Client: This site on a gammaproteobacterial glutaredoxin mixes exposed rings, backbone groups and charges of both signs. How can a minibinder cover the greasy parts while satisfying the polar ones?

The target: MMALYHFETCPYCHKVRHFLGQHALAIELRDTANDVTAKSELIAGGGRHRVPCLRIQKPDDTVEWLFESDDIIAYLKAWLSAH

The starting binder: SKDYRVIREGVAYMARVYARQYYRRHGDARGARRIARKIRAEARRLVRDPRLSSRDIFNELQEIIQRLLQ

Predicted complex (target, then binder):
Amino acid sequence: MMALYHFETCPYCHKVRHFLGQHALAIELRDTANDVTAKSELIAGGGRHRVPCLRIQKPDDTVEWLFESDDIIAYLKAWLSAH
Amino acid sequence: SKDYRVIREGVAYMARVYARQYYRRHGDARGARRIARKIRAEARRLVRDPRLSSRDIFNELQEIIQRLLQ
């Protein structure tokens, strides 16, 4: 299960959202600018308020917080290839 | 490194979005213009910091804006 932590005006978040649209990926979007819970979740789990960040809950219930738009896109490409 | 075109365009967009949000919330056109000017000024300061990438600038600017709009 995946969720993208983002805010609208960030160009690097836009890059990831554009990729999601191109591939019709229905990933939950969490708005850290307008939703204090989303911001708090990102800081608590990811360690800092830095977007874009992809939260990945794995089958063994561990959670990875993946930063950087290019790394996120690379992960999603690999995920698409495997599924 | 810094991509100055992305920074210029992104900062202009941030300034418009948050000035409009301020105006919508408060009905204060003078305050909205002040918010836009503050956003642009903070961006210019951040651009001069050699430690910050373009990505760092947008994340730092968002933090500054959230404090301004509290």
């Amino acid at each position: 299960m995946m969720a993208l932590y983002h805010f609208e005006t960030c160009p690097y978040c836009h890059k990831v959202r554009h990729f999601l649209g191109q591939h019709a990926l229905a990933i939950e979007l969490r708005d850290t600018a307008n939703d204090v819970t989303a911001k708090s979740e990102l800081i608590a789990g990811g360690g800092r308020h830095r977007v874009p960040c992809l939260r990945i809950q794995k089958p063994d219930d561990t959670v990875e917080w993946l930063f950087e738009s290019d790394d996120i896109i690379a992960y999603l490409k690999a995920w698409l290839s495997a599924h | 490194s810094k991509d100055y075109r992305v920074i210029r365009e992104g900062v202009a967009y941030m300034a418009r979005v948050y000035a409009r949000q301020y105006y919508r919330r408060h009905g204060d056109a003078r305050g909205a213009r002040r918010i836009a000017r503050k956003i642009r000024a903070e961006a210019r300061r951040l651009v001069r910091d050699p430690r910050l990438s373009s990505r760092d600038i947008f994340n730092e600017l968002q933090e500054i804006i959230q404090r301004l709009l509290q």

Consultant: Its first and third helices face the site. Each step mutates the incumbent, the best binder so far. All structures and effects here come from computational prediction, not measurement.

Client: Take arginine 55 to lysine with asparagine 59 to glutamine, in helix 3. The arginine touches target Tyr12 and pairs with Glu68; the asparagine touches target Arg50 and hydrogen-bonds to the Val51 backbone.

Consultant: Predicted binding is essentially unchanged, so the incumbent stays. Lysine keeps both contacts, and glutamine keeps the backbone bond while shifting toward target His49, which probably makes them adequate substitutes.

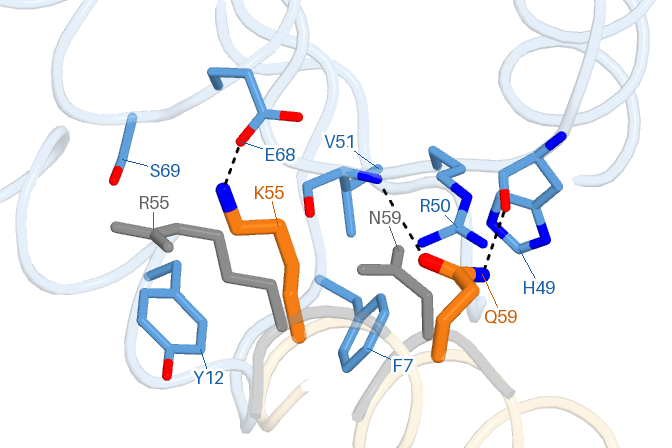
Arginine 55 to lysine and asparagine 59 to glutamine appear old in gray and new in orange, with target Tyr12, His49, Val51 and Glu68 in blue. The close-ups each come from a single predicted structure, whose polar contacts are dashed; the text goes by what most predictions agree on, which may be fewer bonds.

Client: What about phenylalanine 58 to alanine? The ring rests on target Pro11 and Tyr12.

Consultant: That is predicted to impair binding. No reliable bound arrangement emerges, plausibly because a methyl group cannot cover those rings.

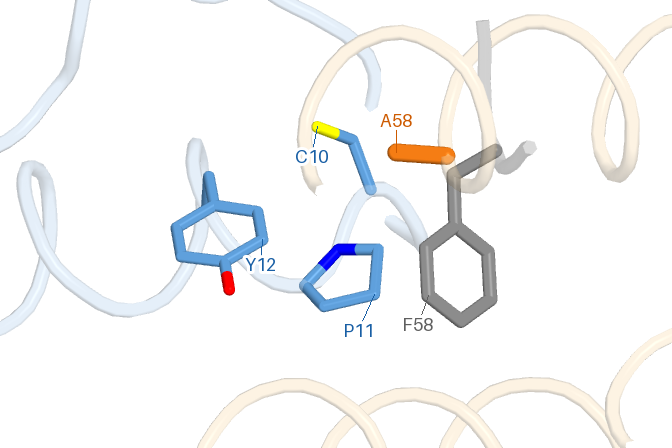
Phenylalanine 58 to alanine is shown beside target Pro11 and Tyr12.

Client: Next, tyrosine 4 to phenylalanine, valine 6 to arginine and arginine 55 to glutamate. In helix 1, the tyrosine has no steady partner and the valine touches target Pro11; arginine 55 pairs with target Glu68.

Consultant: The predicted effect is strongly positive, giving a new incumbent. Binder Phe4 remains unengaged, and Arg6 touches target Pro11 and Tyr12. The glutamate hydrogen-bonds to the side chain and backbone of target Ser69, which may outweigh repulsion from Glu68, though this step isolates no single mutation.

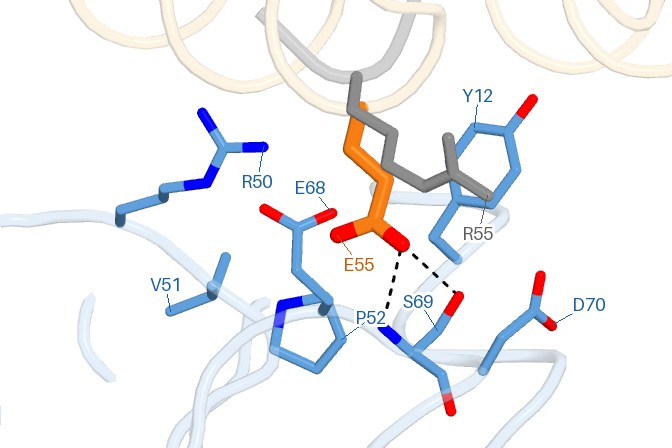
Arginine 55 to glutamate appears among target Tyr12, Glu68 and Ser69.

Client: And isoleucine 7 to methionine with glycine 10 to asparagine? These helix 1 residues graze target Tyr12 and Pro11, respectively.

Consultant: Predicted binding is greatly reduced. Methionine finds no steady partner, asparagine meets target Pro11, and binder Arg6 loses its contacts. A side chain replacing glycine may push the helix away.

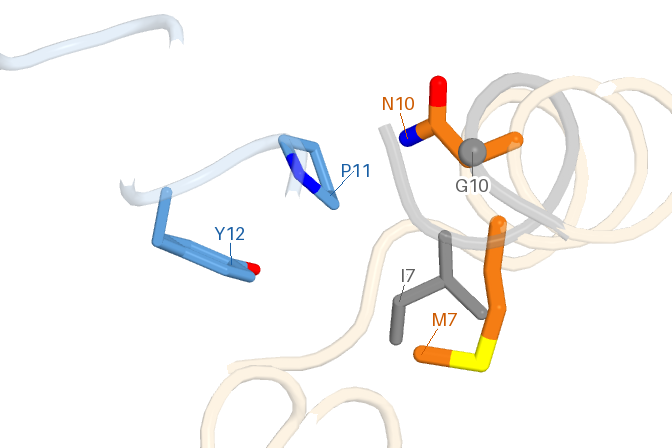
Isoleucine 7 to methionine and glycine 10 to asparagine appear with target Pro11 and Tyr12.

Client: Consider tyrosine 13 to isoleucine with glutamate 63 to glutamine. The tyrosine hydrogen-bonds to target Glu8 and lies against Thr9; the glutamate bonds to target His49.

Consultant: The pair is predicted to be strongly deleterious. Isoleucine makes no lasting contact and glutamine only brushes His49, so both helices apparently lose an anchor.

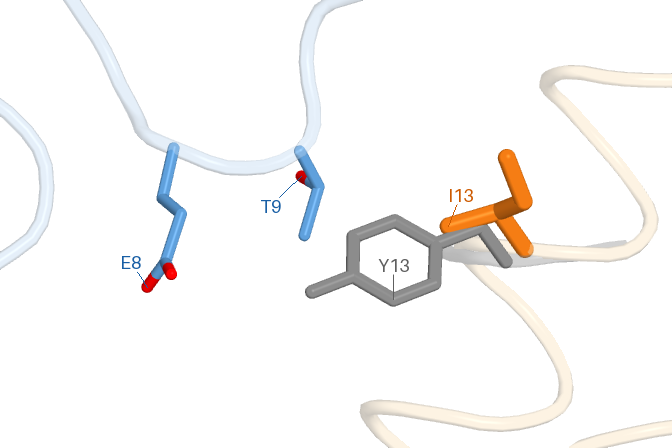
Tyrosine 13 to isoleucine is drawn with target Glu8 and Thr9.

Client: What of glutamate 63 to arginine alone, at that same contact with target His49?

Consultant: The predicted effect is negative. Arginine bonds to the histidine's backbone instead, suggesting that an acceptor for its side chain serves better.

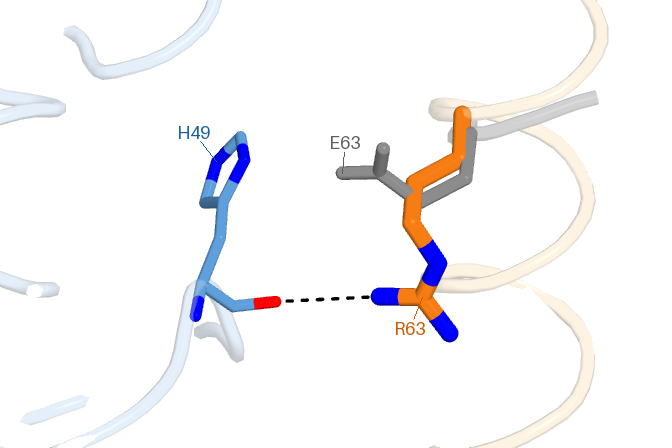
Glutamate 63 to arginine is shown beside target His49.

Client: Suppose we change glutamate 55 to glutamine, where it bonds to target Ser69 close to Glu68.

Consultant: Predicted binding is reduced. Glutamine keeps the Ser69 bonds and adds one to Glu68, so the contacts alone don't explain it. A charged carboxylate may accept stronger hydrogen bonds than an amide.

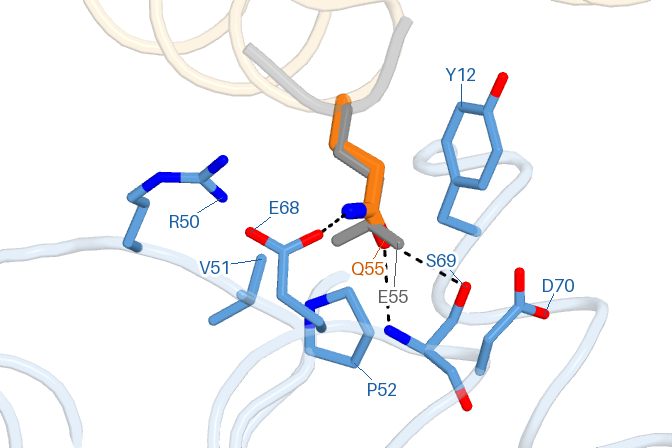
Glutamate 55 to glutamine appears with target Tyr12, Glu68 and Ser69.

Client: Then glutamate 55 to aspartate, also at target Ser69, with glutamine 62 to leucine? That helix 3 glutamine leans on target Phe7.

Consultant: Together they are predicted to impair binding. Both contacts survive, but binder Glu63 loses its bond to target His49. The shorter acid might shift the helix, though leucine could equally be responsible.

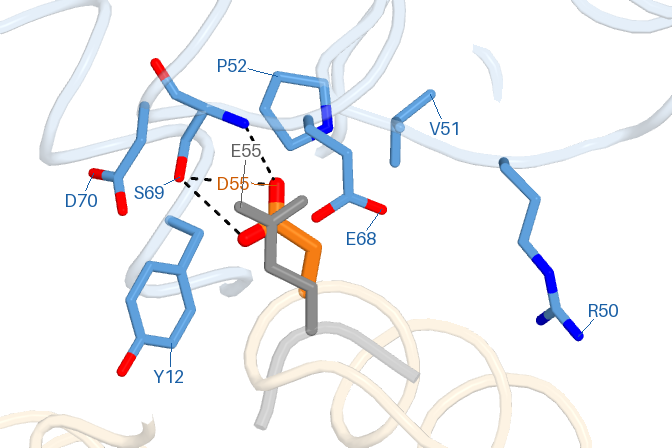
Glutamate 55 to aspartate is drawn among target Tyr12, Pro52, Glu68 and Ser69.

Client: How about serine 53 to leucine with glutamine 62 to threonine? The serine, in a loop, skims target Arg50; the glutamine meets target Phe7.

Consultant: The predicted effect is strongly negative, with no dependable placement of the binder. Threonine is short and poorly suited to helices, but its share is uncertain.

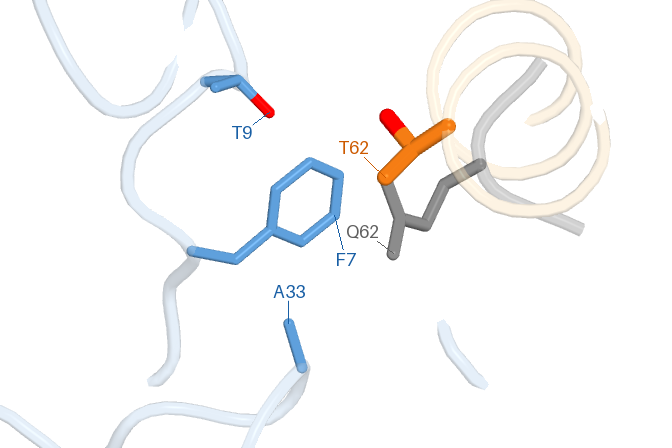
Glutamine 62 to threonine appears with target Phe7, Thr9 and Ala33.

Client: Now valine 17 to tyrosine with glutamate 55 to leucine. The valine, in helix 1, touches target Thr9; the glutamate holds target Ser69.

Consultant: This step is predicted to impair binding severely. The complex is too uncertain for reading contacts, but leucine's side chain cannot hydrogen-bond, and tyrosine may crowd Thr9.

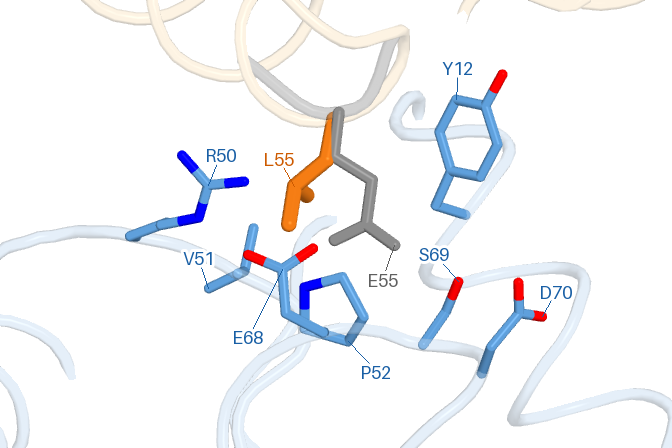
Glutamate 55 to leucine is overlaid on the earlier design's pose, near target Tyr12, Glu68 and Ser69.

Client: What does aspartate 56 to tyrosine do? This helix 3 acid forms a salt bridge with target Arg50.

Consultant: Predicted binding is sharply reduced. Tyrosine hardly engages Arg50, so the lost charge pair is the likely cause.

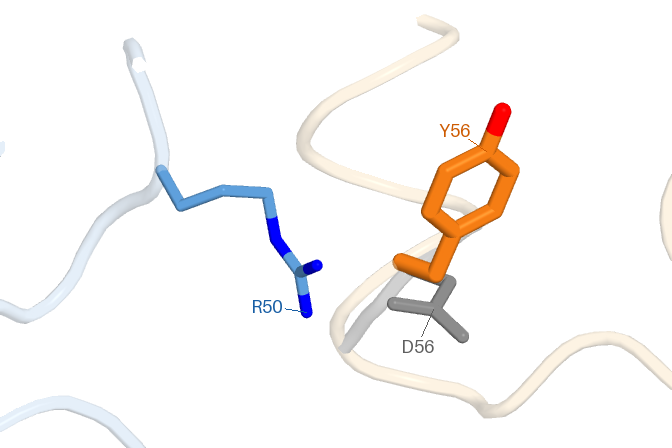
Aspartate 56 to tyrosine is shown beside target Arg50.

Client: Take arginine 6 to valine with lysine 38 to glutamate. The arginine touches target Pro11 and Tyr12; the lysine, in helix 2, has no steady target partner.

Consultant: The pair is predicted to be beneficial, and both enter the incumbent. Valine covers the same rings, the glutamate stays unengaged, and binder Ser54 gains a hydrogen bond to target Tyr12. Which mutation helps is unclear, but position 6 apparently needs no arginine.

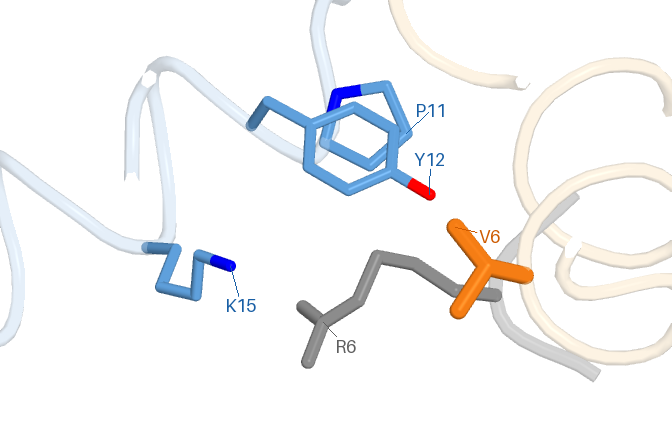
Arginine 6 to valine appears with target Pro11, Tyr12 and Lys15.

Client: And glutamate 55 to serine? In this incumbent, the glutamate pairs with target Arg50 besides bonding to Ser69.

Consultant: It is predicted to be deleterious. Serine keeps only the contact with target Tyr12, and is presumably too short to reach the polar partners.

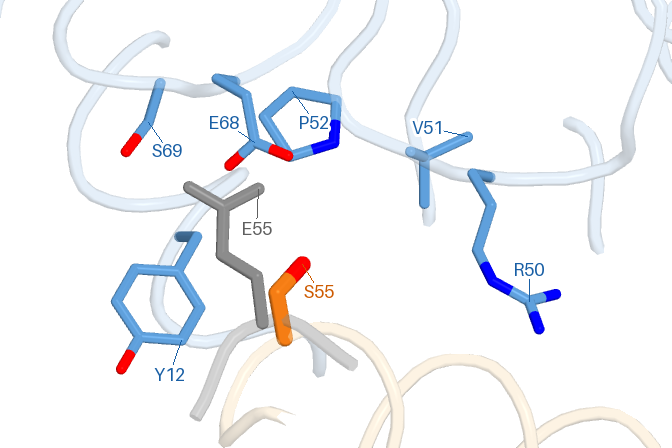
Glutamate 55 to serine is drawn with target Tyr12, Arg50 and Ser69.

Client: Consider valine 6 to isoleucine, tyrosine 18 to phenylalanine and asparagine 59 to tyrosine. On the target, the valine covers Pro11 and Tyr12, the tyrosine grazes Thr9, and the asparagine bonds to the Val51 backbone.

Consultant: Predicted binding is much reduced. Isoleucine and phenylalanine keep the same neighbors, while the new tyrosine turns to target His49. Losing the backbone bond is a plausible cause, though not isolated.

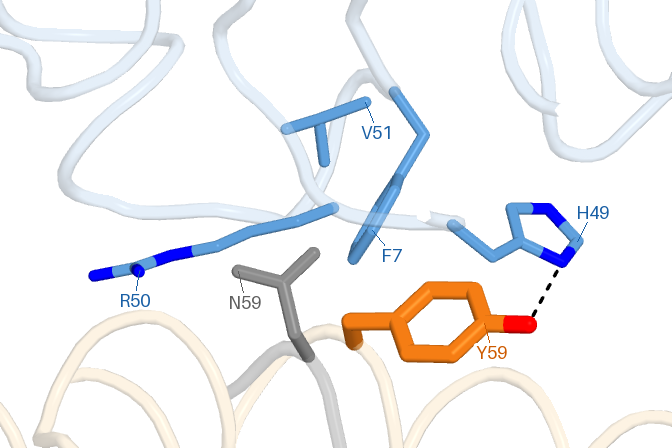
Asparagine 59 to tyrosine appears among target His49, Arg50 and Val51.

Client: What about tyrosine 18 to histidine, glutamate 55 to methionine and glutamine 66 to lysine? The originals respectively brush target Thr9, bond to Ser69 and skim Ala33.

Consultant: The predicted effect is large and negative. Histidine still only brushes Thr9, methionine lacks the Ser69 bonds, and lysine approaches the like-charged target Lys39. Binder Tyr13 also releases target Glu8, so several penalties may combine.

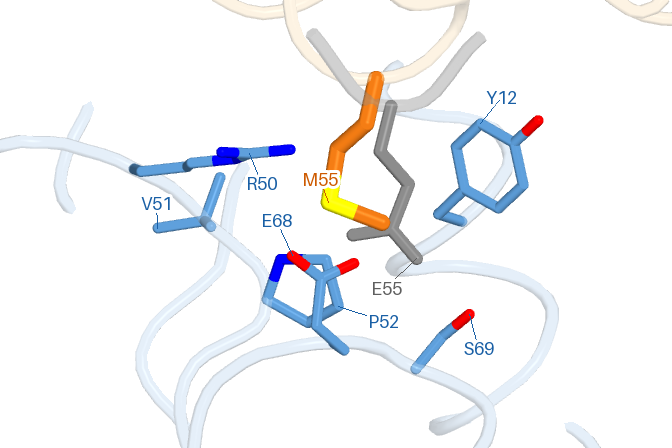
Glutamate 55 to methionine is shown with target Tyr12, Pro52, Glu68 and Ser69.

Client: And glutamine 62 to phenylalanine, where it leans on target Phe7?

Consultant: This is predicted to improve binding, and becomes the incumbent. The ring touches target Phe7, Ala33 and His49, probably burying more surface than the amide. Binder Tyr18 also gains a hydrogen bond to target Thr9.

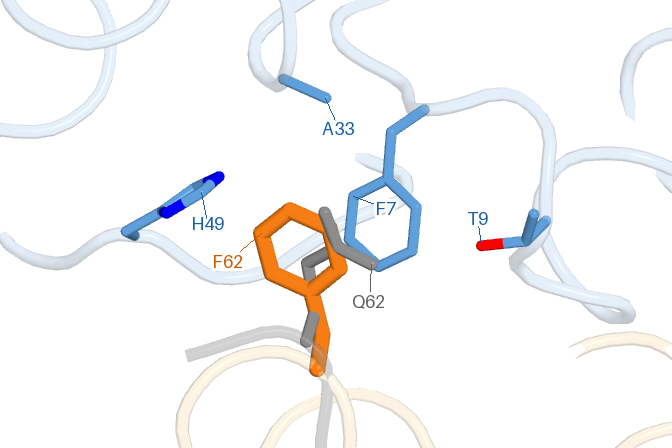
Glutamine 62 to phenylalanine appears among target Phe7, Ala33 and His49.

Client: Which design leads overall?

Consultant: The one carrying tyrosine 4 to phenylalanine, lysine 38 to glutamate, arginine 55 to glutamate and glutamine 62 to phenylalanine. Its predicted binding is far better than at the start, with a confidently modelled interface.

Its sequence: SKDFRVIREGVAYMARVYARQYYRRHGDARGARRIAREIRAEARRLVRDPRLSSEDIFNELFEIIQRLLQ

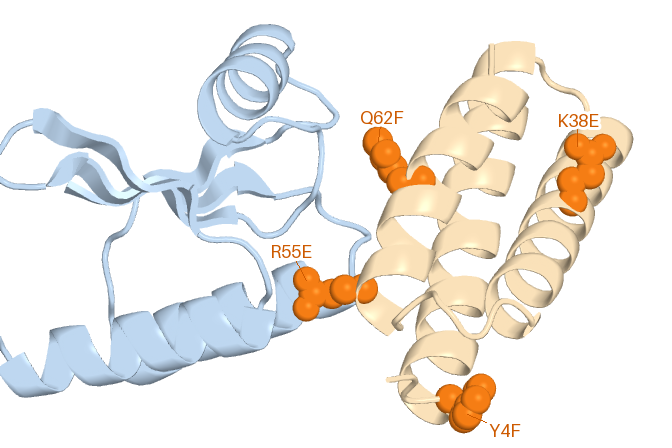
The whole complex shows the target in pale blue and the binder in pale orange, with side chains that differ from the start as orange spheres.

Client: So what does this target want?

Consultant: The predictions favor nonpolar cover for its rings: binder Phe58 and Val6 over target Pro11 and Tyr12, and binder Phe62 against target Phe7. Along helix 3, they favor glutamate at 55 for target Ser69, aspartate at 56 for target Arg50, an amide at 59 for the target Val51 backbone, and glutamate at 63 for target His49. In helix 1, binder Tyr13 holds target Glu8, while binder Met14, Val17 and Tyr18 surround target Thr9.

They disfavor shrinking binder position 58 or replacing those three acids, even where a nearby like charge looks unwelcome. Less certainly, since these mutations come in combinations, they warn against enlarging binder Gly10, removing Tyr13 or putting a bulky ring at 59.